Shaping a minibinder to the surface of a putative viral nuclease

The binder covers a largely helical surface of its target, a putative nuclease from a viral metagenome. Aromatic and aliphatic side chains form a hydrophobic patch there, accompanied by threonines and bordered by many lysines and arginines.

Target sequence: MIVIDIFEPKNIVHLIKELGIPVIQKKLDVGDYAWANIGVERKSSQDFFSSIWSREPEHNLFSQLYQLKQYEIPILIIQGNLFTQFKYVGRKRVSIPAKEYKMRIKTAYTILSKLPIRYKIYHYIVPNLSSFVQLVHSLYLNTLDTESYAPVKRKGKTLPEIKENMICCIPGFGRKTSRALLEEIPSIKELCNILESEFYYPRLEEKIGVKKSSKLRECLTK

The 90-residue minibinder meets this surface mainly through its N-terminal loop and two helices.

Starting sequence: MIDGFFDDEDAKLVKELMGFEVETGIDFIKKKAKGAKDPKEKKKVKKQIKKALKKYREQFEEFVRRYFPEYADEKLKRFDKELKKMEKKA

Here is the predicted structure of the unmutated complex.
């Protein structure tokens, strides 16, 4: 299910629904599209530059990026050509002077490089609306089929949280998978005993698969 | 509020981009006037440019004090110098 801001274009909403994705439309305080732990801000390449100095917080790039951090996975999707040689003055299309164009290129790459490093915001650039819909569809499907690769918190506050963090360090084990394992086998000592047992190990292998059981055995008994 | 999220480089980029927007606005005013030769029309064009510069200055000040408060005074000082140069050339 994707929550879409009420002011997003109706044709985008229609295309997403045609892909079989359930949609709820409502006013979003932050972002344009949201599902699970993902928040997406959609921004045209023209709006990207004009929003840099917008006085209205709801249209200002820096305000929007700061607020987008409320989501665990904040994503900025830019639609269009950031490197166009034209801009609009009113309704007239004019060439961008060479000195201004160089600054626009510098600004674009400065912000794009800061997004993952300083802002910790994912970004994508897509050429058109159809590509935007295809990207949203792919992001949605990857939310359904992937284990969490979120960084394991090093400081668990409770004993169950500490044990989850320990298992999450093992490749192939996200938070959901580790929690499910610990619900079945809540003792790390007992898990190690099962991994070394020729009698019980095949039952674990049957339950969680060959890859995960093999990795657990490698990490915990060697 | 802005916990090291924006820095001096971001504020500098905004100032420079706003400077180009000011230049574009002045050039548009001049083009619409077609290089007026009548003294009354020349005076009107200069007044329009002064009014536009004042509006851009107010916009930039509001923006930098809201989003870049630690850098605002320095950036405004530099922006004022740039606006004076643009007014002289106009």
């Amino acid at each position: 299910m994707i929550v879409i801001d009420i002011f997003e274009p109706k044709n985008i909403v229609h295309l997403i629904k045609e892909l079989g994705i359930p949609v709820i439309q409502k006013k979003l305080d932050v972002g344009d599209y949201a599902w699970a732990n993902i928040g997406v801000e959609r921004k045209s390449s023209q709006d990207f530059f004009s929003s840099i100095w917008s006085r209205e917080p709801e249209h200002n790039l820096f305000s929007q990026l700061y607020q987008l951090k409320q989501y665990e996975i904040p994503i900025l999707i830019i639609q269009g050509n950031l490197f166009t040689q034209f801009k609009y003055v009113g309704r007239k299309r004019v060439s961008i002077p060479a000195k201004e164009y160089k600054m626009r290129i510098k600004t674009a790459y400065t912000i794009l490089s800061k997004l993952p490093i300083r802002y910790k915001i994912y970004h994508y650039i897509v050429p058109n609306l159809s590509s935007f819909v295809q990207l949203v569809h792919s992001l949605y499907l990857n939310t359904l089929d992937t284990e969490s690769y979120a960084p394991v918190k090093r400081k668990g506050k409770t004993l169950p949280e500490i044990k989850e963090n320990m298992i999450c360090c093992i490749p192939g084990f996200g938070r959901k998978t580790s929690r499910a394992l610990l619900e079945e086998i809540p003792s790390i000592k007992e898990l190690c005993n099962i991994l070394e047992s020729e009698f019980y190990y095949p039952r674990l292998e049957e339950k969680i698969g060959v890859k995960k059981s093999s990795k657990l055995r490698e990490c915990l008994t060697k | 509020m802005i916990d090291g999220f924006f820095d001096d480089e971001d504020a500098k980029l905004v100032k420079e981009l706003m400077g180009f927007e000011v230049e574009t606005g002045i050039d548009f005013i001049k083009k619409k006037a077609k290089g007026a030769k009548d003294p009354k029309e020349k005076k009107k064009v200069k007044k329009q440019i002064k009014k536009a510069l004042k509006k851009y200055r107010e916009q930039f000040e509001e923006f930098v004090r809201r989003y870049f408060p630690e850098y605002a005074d320095e950036k405004l000082k530099r922006f004022d110098k740039e606006l004076k140069k643009m007014e002289k050339k106009a």

All structures and binding outcomes here are computational predictions, and none has been measured. Each round mutates the incumbent, the best design so far, and only a predicted improvement replaces it. Mutated residues always belong to the binder.

1. Leu17→Ser and Glu21→Gln alter the first helix. Leu17 rests against target Ile52, Trp53, Met103 and Thr107, while Glu21 touches target Trp53 and forms a salt bridge with Lys87, close to Glu100. The predicted outcome, compared with the starting design, is a loss. No reliable pose emerges. Less hydrophobic packing and the removal of a charge are both plausible causes.

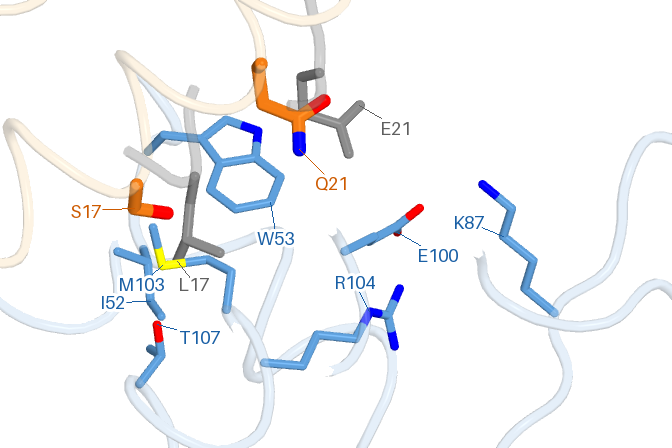
Leu17→Ser and Glu21→Gln, with old side chains in gray, new ones in orange, and target residues including Trp53, Lys87 and Met103 in blue. Only one of the repeated predictions is pictured each time, with dashes for its possible hydrogen bonds; some don't hold up in repeat predictions, and the text doesn't count them.

2. Glu9→Asn and Leu13→His lie earlier in that helix. Glu9 touches target Thr110 and pairs with Lys114; Leu13 meets target Lys106, Thr107 and Thr110. With both in place, predicted binding is stronger, and the variant becomes the incumbent. Asn9 only grazes the target, whereas His13 keeps leucine's partners, reaches target Met103 and hydrogen-bonds to both threonines. A polar ring may suit these hydroxyls, although neither mutation is tested alone.

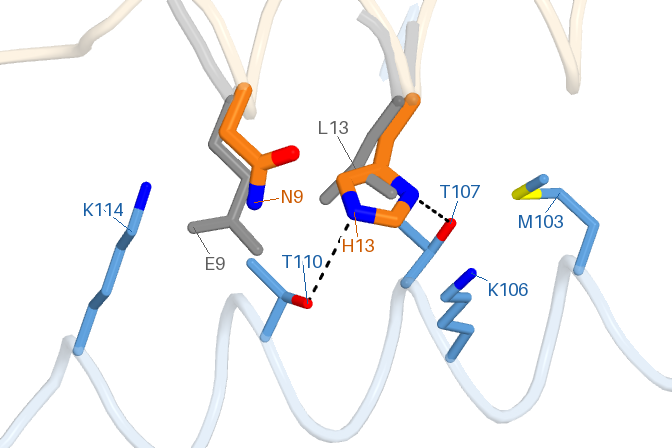
Leu13→His and Glu9→Asn beside target Met103, Thr107, Thr110 and Lys114.

3. Asp7→Gln neutralizes a loop residue that forms salt bridges with target Lys114 and Arg118. So mutated, the binder is expected to bind less strongly, and Asp7 stays. The variant cannot be placed with confidence. This basic stretch of the target probably favors a carboxylate over a longer, uncharged amide.

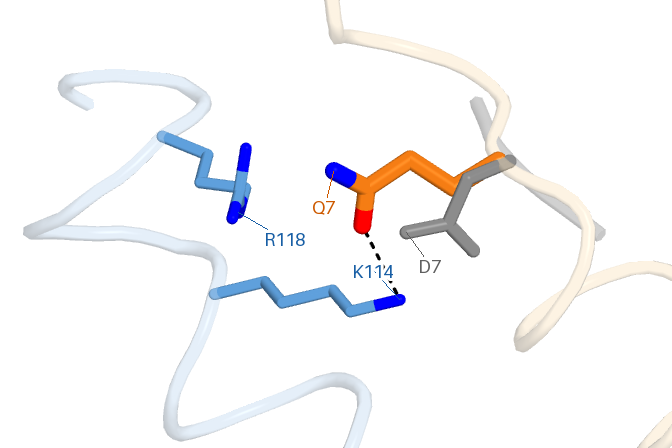
Asp7→Gln near target Lys114 and Arg118.

4. Asp10→Gln and Glu21→Lys replace two acids. Asp10 touches target Phe62, pairs with Lys114 and hydrogen-bonds to Tyr119; Glu21, in this incumbent, lies against target Trp53 near Glu100. The computed outcome is a large loss, and both are discarded. The bound arrangement is uncertain, but removing two negative charges and adding a positive one is likely unfavorable against so many basic residues.

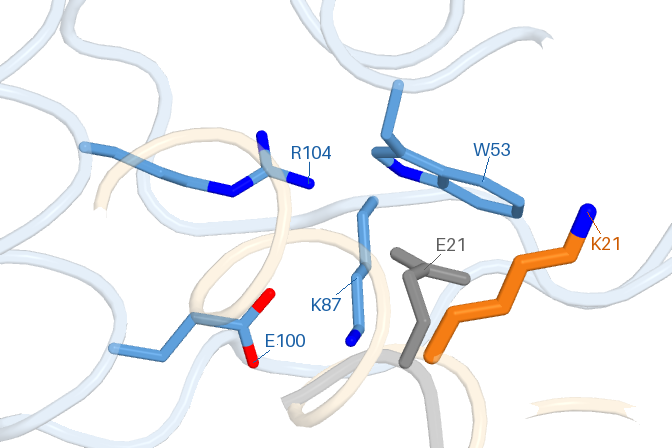
Glu21→Lys, with the variant overlaid on the earlier pose, near target Trp53, Lys87, Glu100 and Arg104.

5. Arg66→Glu reverses a charge in the second helix. Arg66 hydrogen-bonds to the backbone of target Arg55 and leans on Pro57. With glutamate in place, predicted binding is weaker, so the incumbent stands. There is no dependable pose to inspect. Glutamate cannot donate a hydrogen bond to a backbone carbonyl, which may explain why an added acid fails even on a basic target.

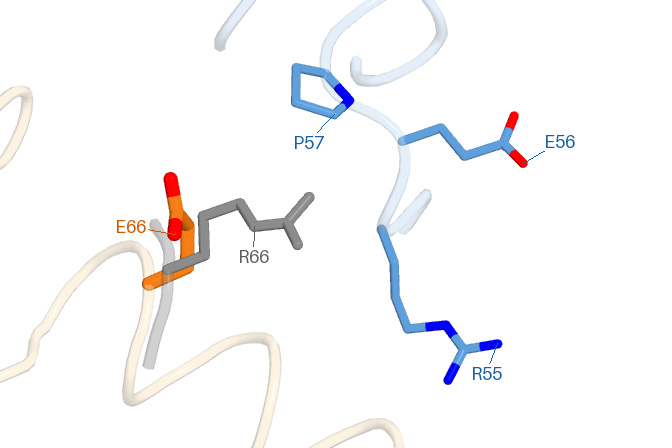
Arg66→Glu beside target Arg55, Glu56 and Pro57.

6. Phe6→Leu and Phe63→Ile exchange rings for smaller aliphatic groups. Phe6, in the loop, contacts target Phe62 and Tyr119; Phe63, in the second helix, contacts target Ile52, Trp53 and Phe62. This variant is predicted to bind far more strongly and becomes the incumbent. Leu6 keeps only target Phe62, and Ile63 only target Trp53. However, binder Gln59 gains a hydrogen bond to the backbone of target Trp53, and binder Tyr67 now bonds to target Asn60 and touches Phe62. Reduced bulk may let the second helix settle more favorably.

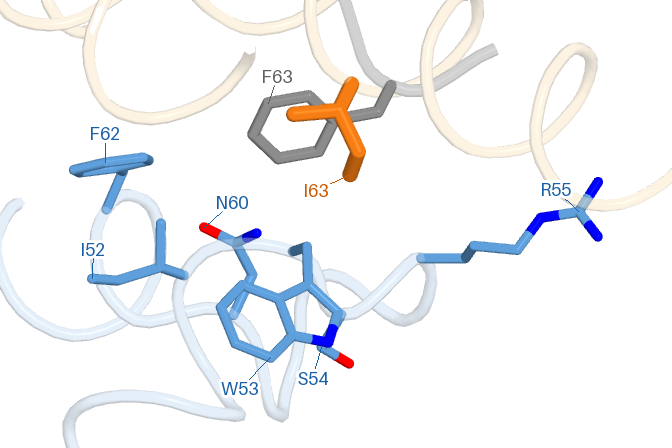
Phe63→Ile among target Ile52, Trp53, Asn60 and Phe62.

7. Phe20→Arg and Glu21→Ile change neighbors in the first helix. Phe20 lies across target Lys99, Glu100 and Met103, while Glu21 touches target Trp53 and pairs with Lys87. Against the incumbent, the predicted outcome is a large loss, and neither is kept. No trustworthy pose results. The pair gives up a ring and an acid while adding positive charge near target lysines, and any of these could contribute.

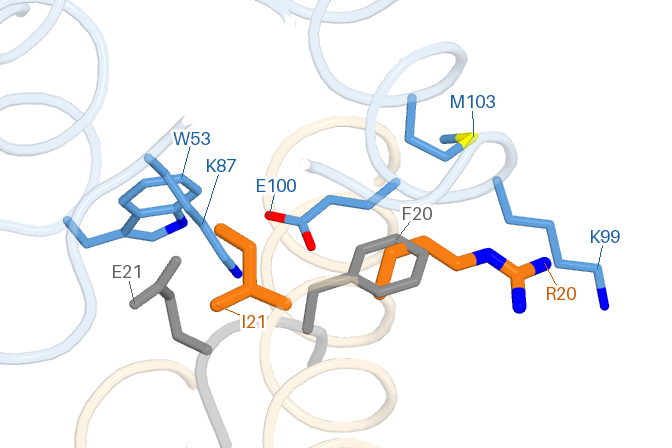
Phe20→Arg and Glu21→Ile near target Trp53, Lys87, Lys99 and Met103.

8. Gly4→Glu accompanies Gln59→Asp. Gly4, in the loop, just brushes target Arg118; Gln59, in the second helix, bonds to the backbone of target Trp53 and rests on Arg55. With both in place, modelled binding is weaker, and the incumbent remains. Glu4 finds no lasting partner. Asp59 forms a salt bridge with target Arg55 but loses the backbone bond, and binder Tyr67 loses its bond to target Asn60. The new ion pair may not repay those losses.

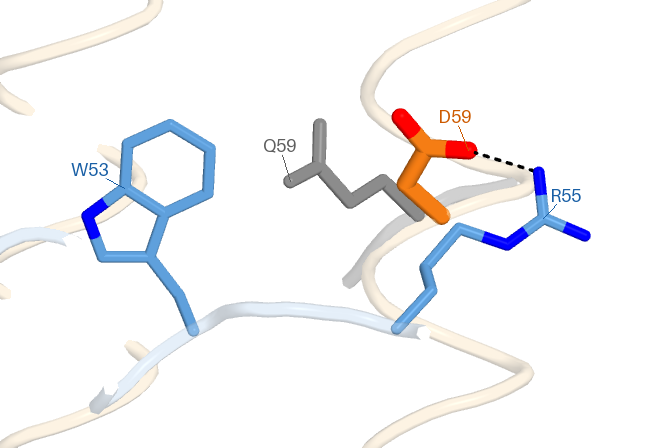
Gln59→Asp beside target Trp53 and Arg55.

9. Glu16→Val and Phe20→Met alter two first-helix residues that touch target Met103, with Phe20 also covering target Lys99 and Glu100. The mutated binder is expected to bind far less strongly and is set aside. Both new side chains keep the old partners, although binder Thr24 loses touch with target Val89. The contacts do not explain so large an effect; valine's low helix propensity or methionine's flexibility might.

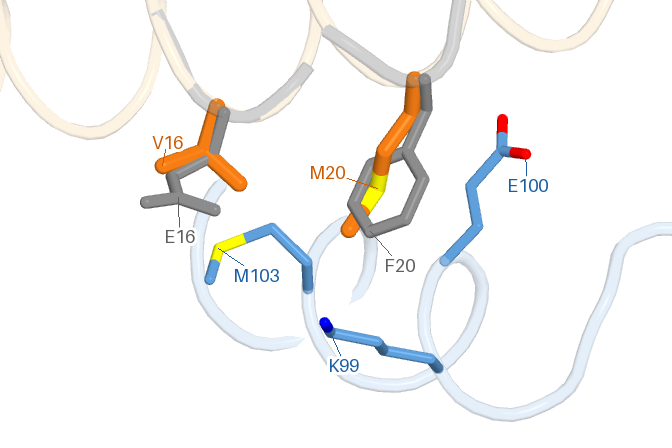
Phe20→Met and Glu16→Val against target Lys99, Glu100 and Met103.

10. Phe5→Tyr adds a hydroxyl to a loop residue that contacts target Leu65, Tyr66 and Tyr119, with a backbone hydrogen bond to the last. The computed outcome is a wash, so Phe5 stays. Tyr5 instead lies against target Lys69, Arg118 and Tyr119, apparently trading one set of contacts for another of similar worth.

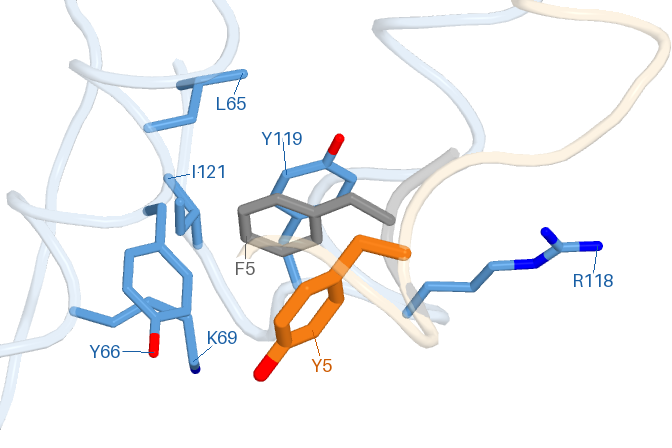
Phe5→Tyr among target Leu65, Tyr66, Lys69, Arg118 and Tyr119.

11. Gln59→Arg replaces the amide that bonds to the backbone of target Trp53 and touches Arg55. With arginine in place, predicted binding is weaker, and glutamine is retained. Arg59 still touches target Arg55, but the backbone bond disappears, as does the bond from binder Tyr67 to target Asn60. Aspartate lost the same two bonds, suggesting that hydrogen-bond geometry matters more here than charge.

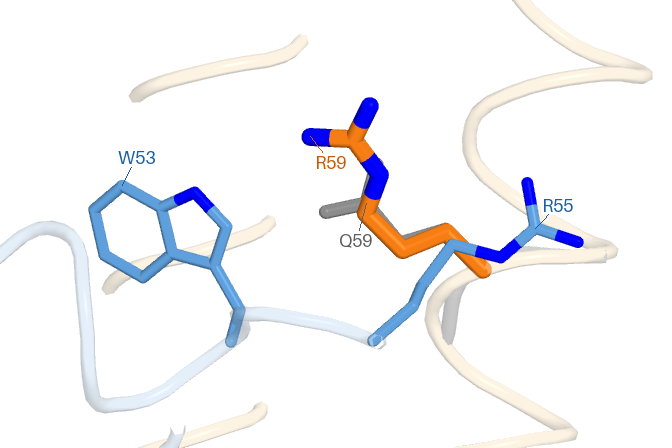
Gln59→Arg beside target Trp53 and Arg55.

12. Met1→Ser shortens the first residue, which rests on target Tyr66. This binder is predicted to bind more strongly and becomes the incumbent. Ser1 makes no persistent contact, but binder Ile2 gains packing and a backbone hydrogen bond with target Tyr119, and binder Gly4 a backbone bond with target Arg118. Binder Phe5 gives up its bond to target Tyr119, and binder Asp7 its bridge to target Lys114. Removing methionine seems to let the loop find a better fit.

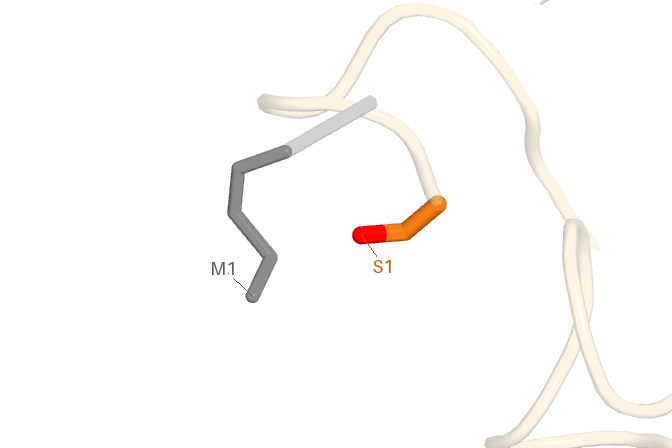
Met1→Ser, with the old binder overlaid on the new pose.

13. Glu16→Met and Tyr67→Phe remove a polar group from each helix. Glu16 touches target Met103; Tyr67 hydrogen-bonds to target Asn60 and Ser63 and contacts Phe62. The predicted outcome is a loss, leaving the incumbent unchanged. Met16 keeps its contact, while Phe67 still touches target Asn60 and Ser63 but bonds to neither. The missing hydroxyl is a likely cause, though position 16 may contribute.

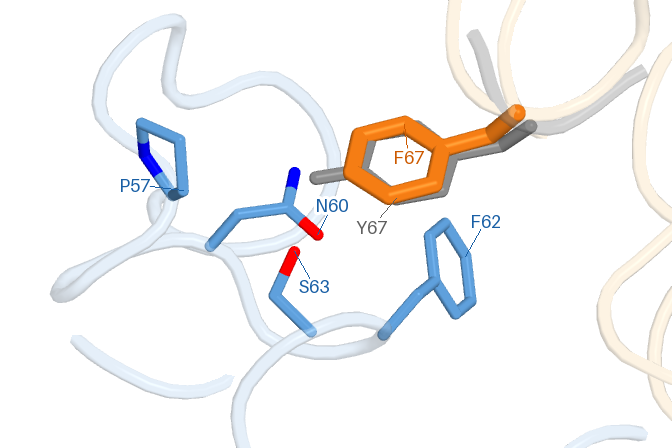
Tyr67→Phe near target Asn60, Phe62 and Ser63.

14. Phe20→Tyr and Phe28→Val change two first-helix rings. Phe20 covers target Lys99, Glu100 and Met103, and Phe28 touches target Val89. With both in place, computed binding is about the same, and neither is adopted. Tyr20 preserves the packing, while Val28 scarcely reaches its partner. Unless opposing effects cancel, position 20 accepts either ring and position 28 contributes little.

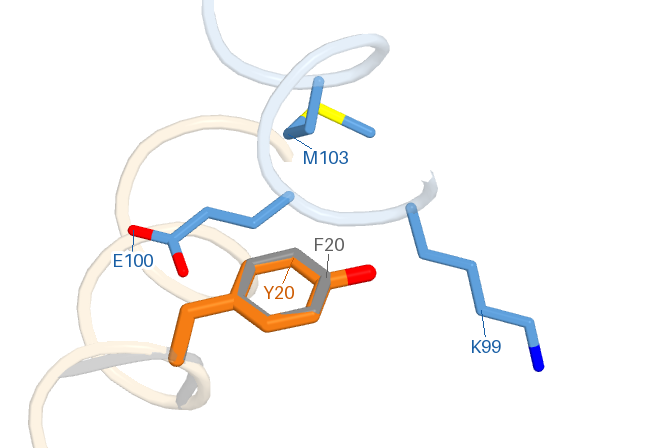
Phe20→Tyr against target Lys99, Glu100 and Met103.

15. Glu21→Asp shortens the acid that touches target Trp53 and pairs with Lys87. So mutated, the binder is expected to bind far less strongly, and glutamate stays. Asp21 keeps the salt bridge and adds a hydrogen bond to target Trp53, but the pose shifts, and binder Ile2 and Gly4 lose their backbone bonds to the target. The shorter side chain probably holds its partners at the loop's expense.

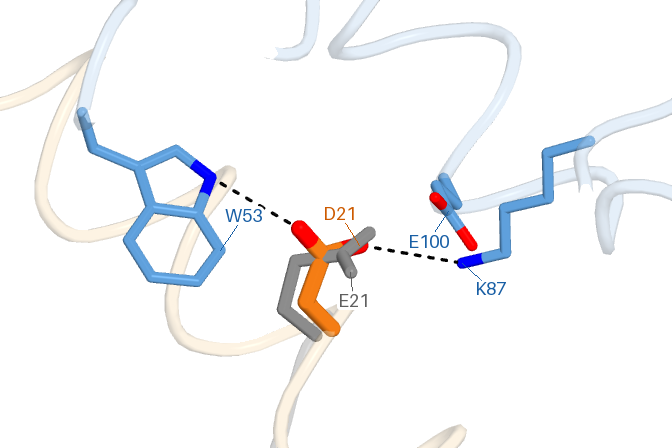
Glu21→Asp beside target Trp53, Lys87 and Glu100.

The best design overall comes from round 12 and is predicted to bind far more strongly than the starting one. It carries Met1→Ser, Phe6→Leu, Glu9→Asn, Leu13→His and Phe63→Ile.

Final sequence: SIDGFLDDNDAKHVKELMGFEVETGIDFIKKKAKGAKDPKEKKKVKKQIKKALKKYREQFEEIVRRYFPEYADEKLKRFDKELKKMEKKA

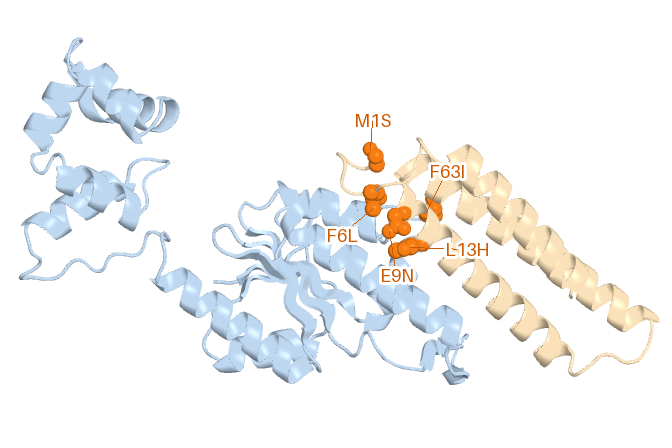
The final complex, with the target in pale blue, the binder in pale orange, and side chains that differ from the start as orange spheres.

The predictions favor a hydrophobic center of moderate bulk, with binder Leu6, Leu17 and Ile63 covering the patch around target Trp53 and Phe62, and an aromatic ring at binder position 20 over target Met103. They also favor binder His13 facing the target's threonines. These preferences come from paired mutations, so individual credit is uncertain.

Single mutations give firmer evidence for the binder's polar positions: aspartate at 7 toward target Arg118, glutamate's full reach at 21 toward target Lys87, and Gln59 and Arg66 as donors to the target backbone. A small serine at position 1 appears to help the loop settle, and the hydroxyl of binder Tyr67, tested only in a pair, is probably worth keeping. The predictions discourage neutralizing the acids at binder positions 7, 10 and 21, shortening Glu21, and trading a well-placed hydrogen bond for a charge merely because the target is basic.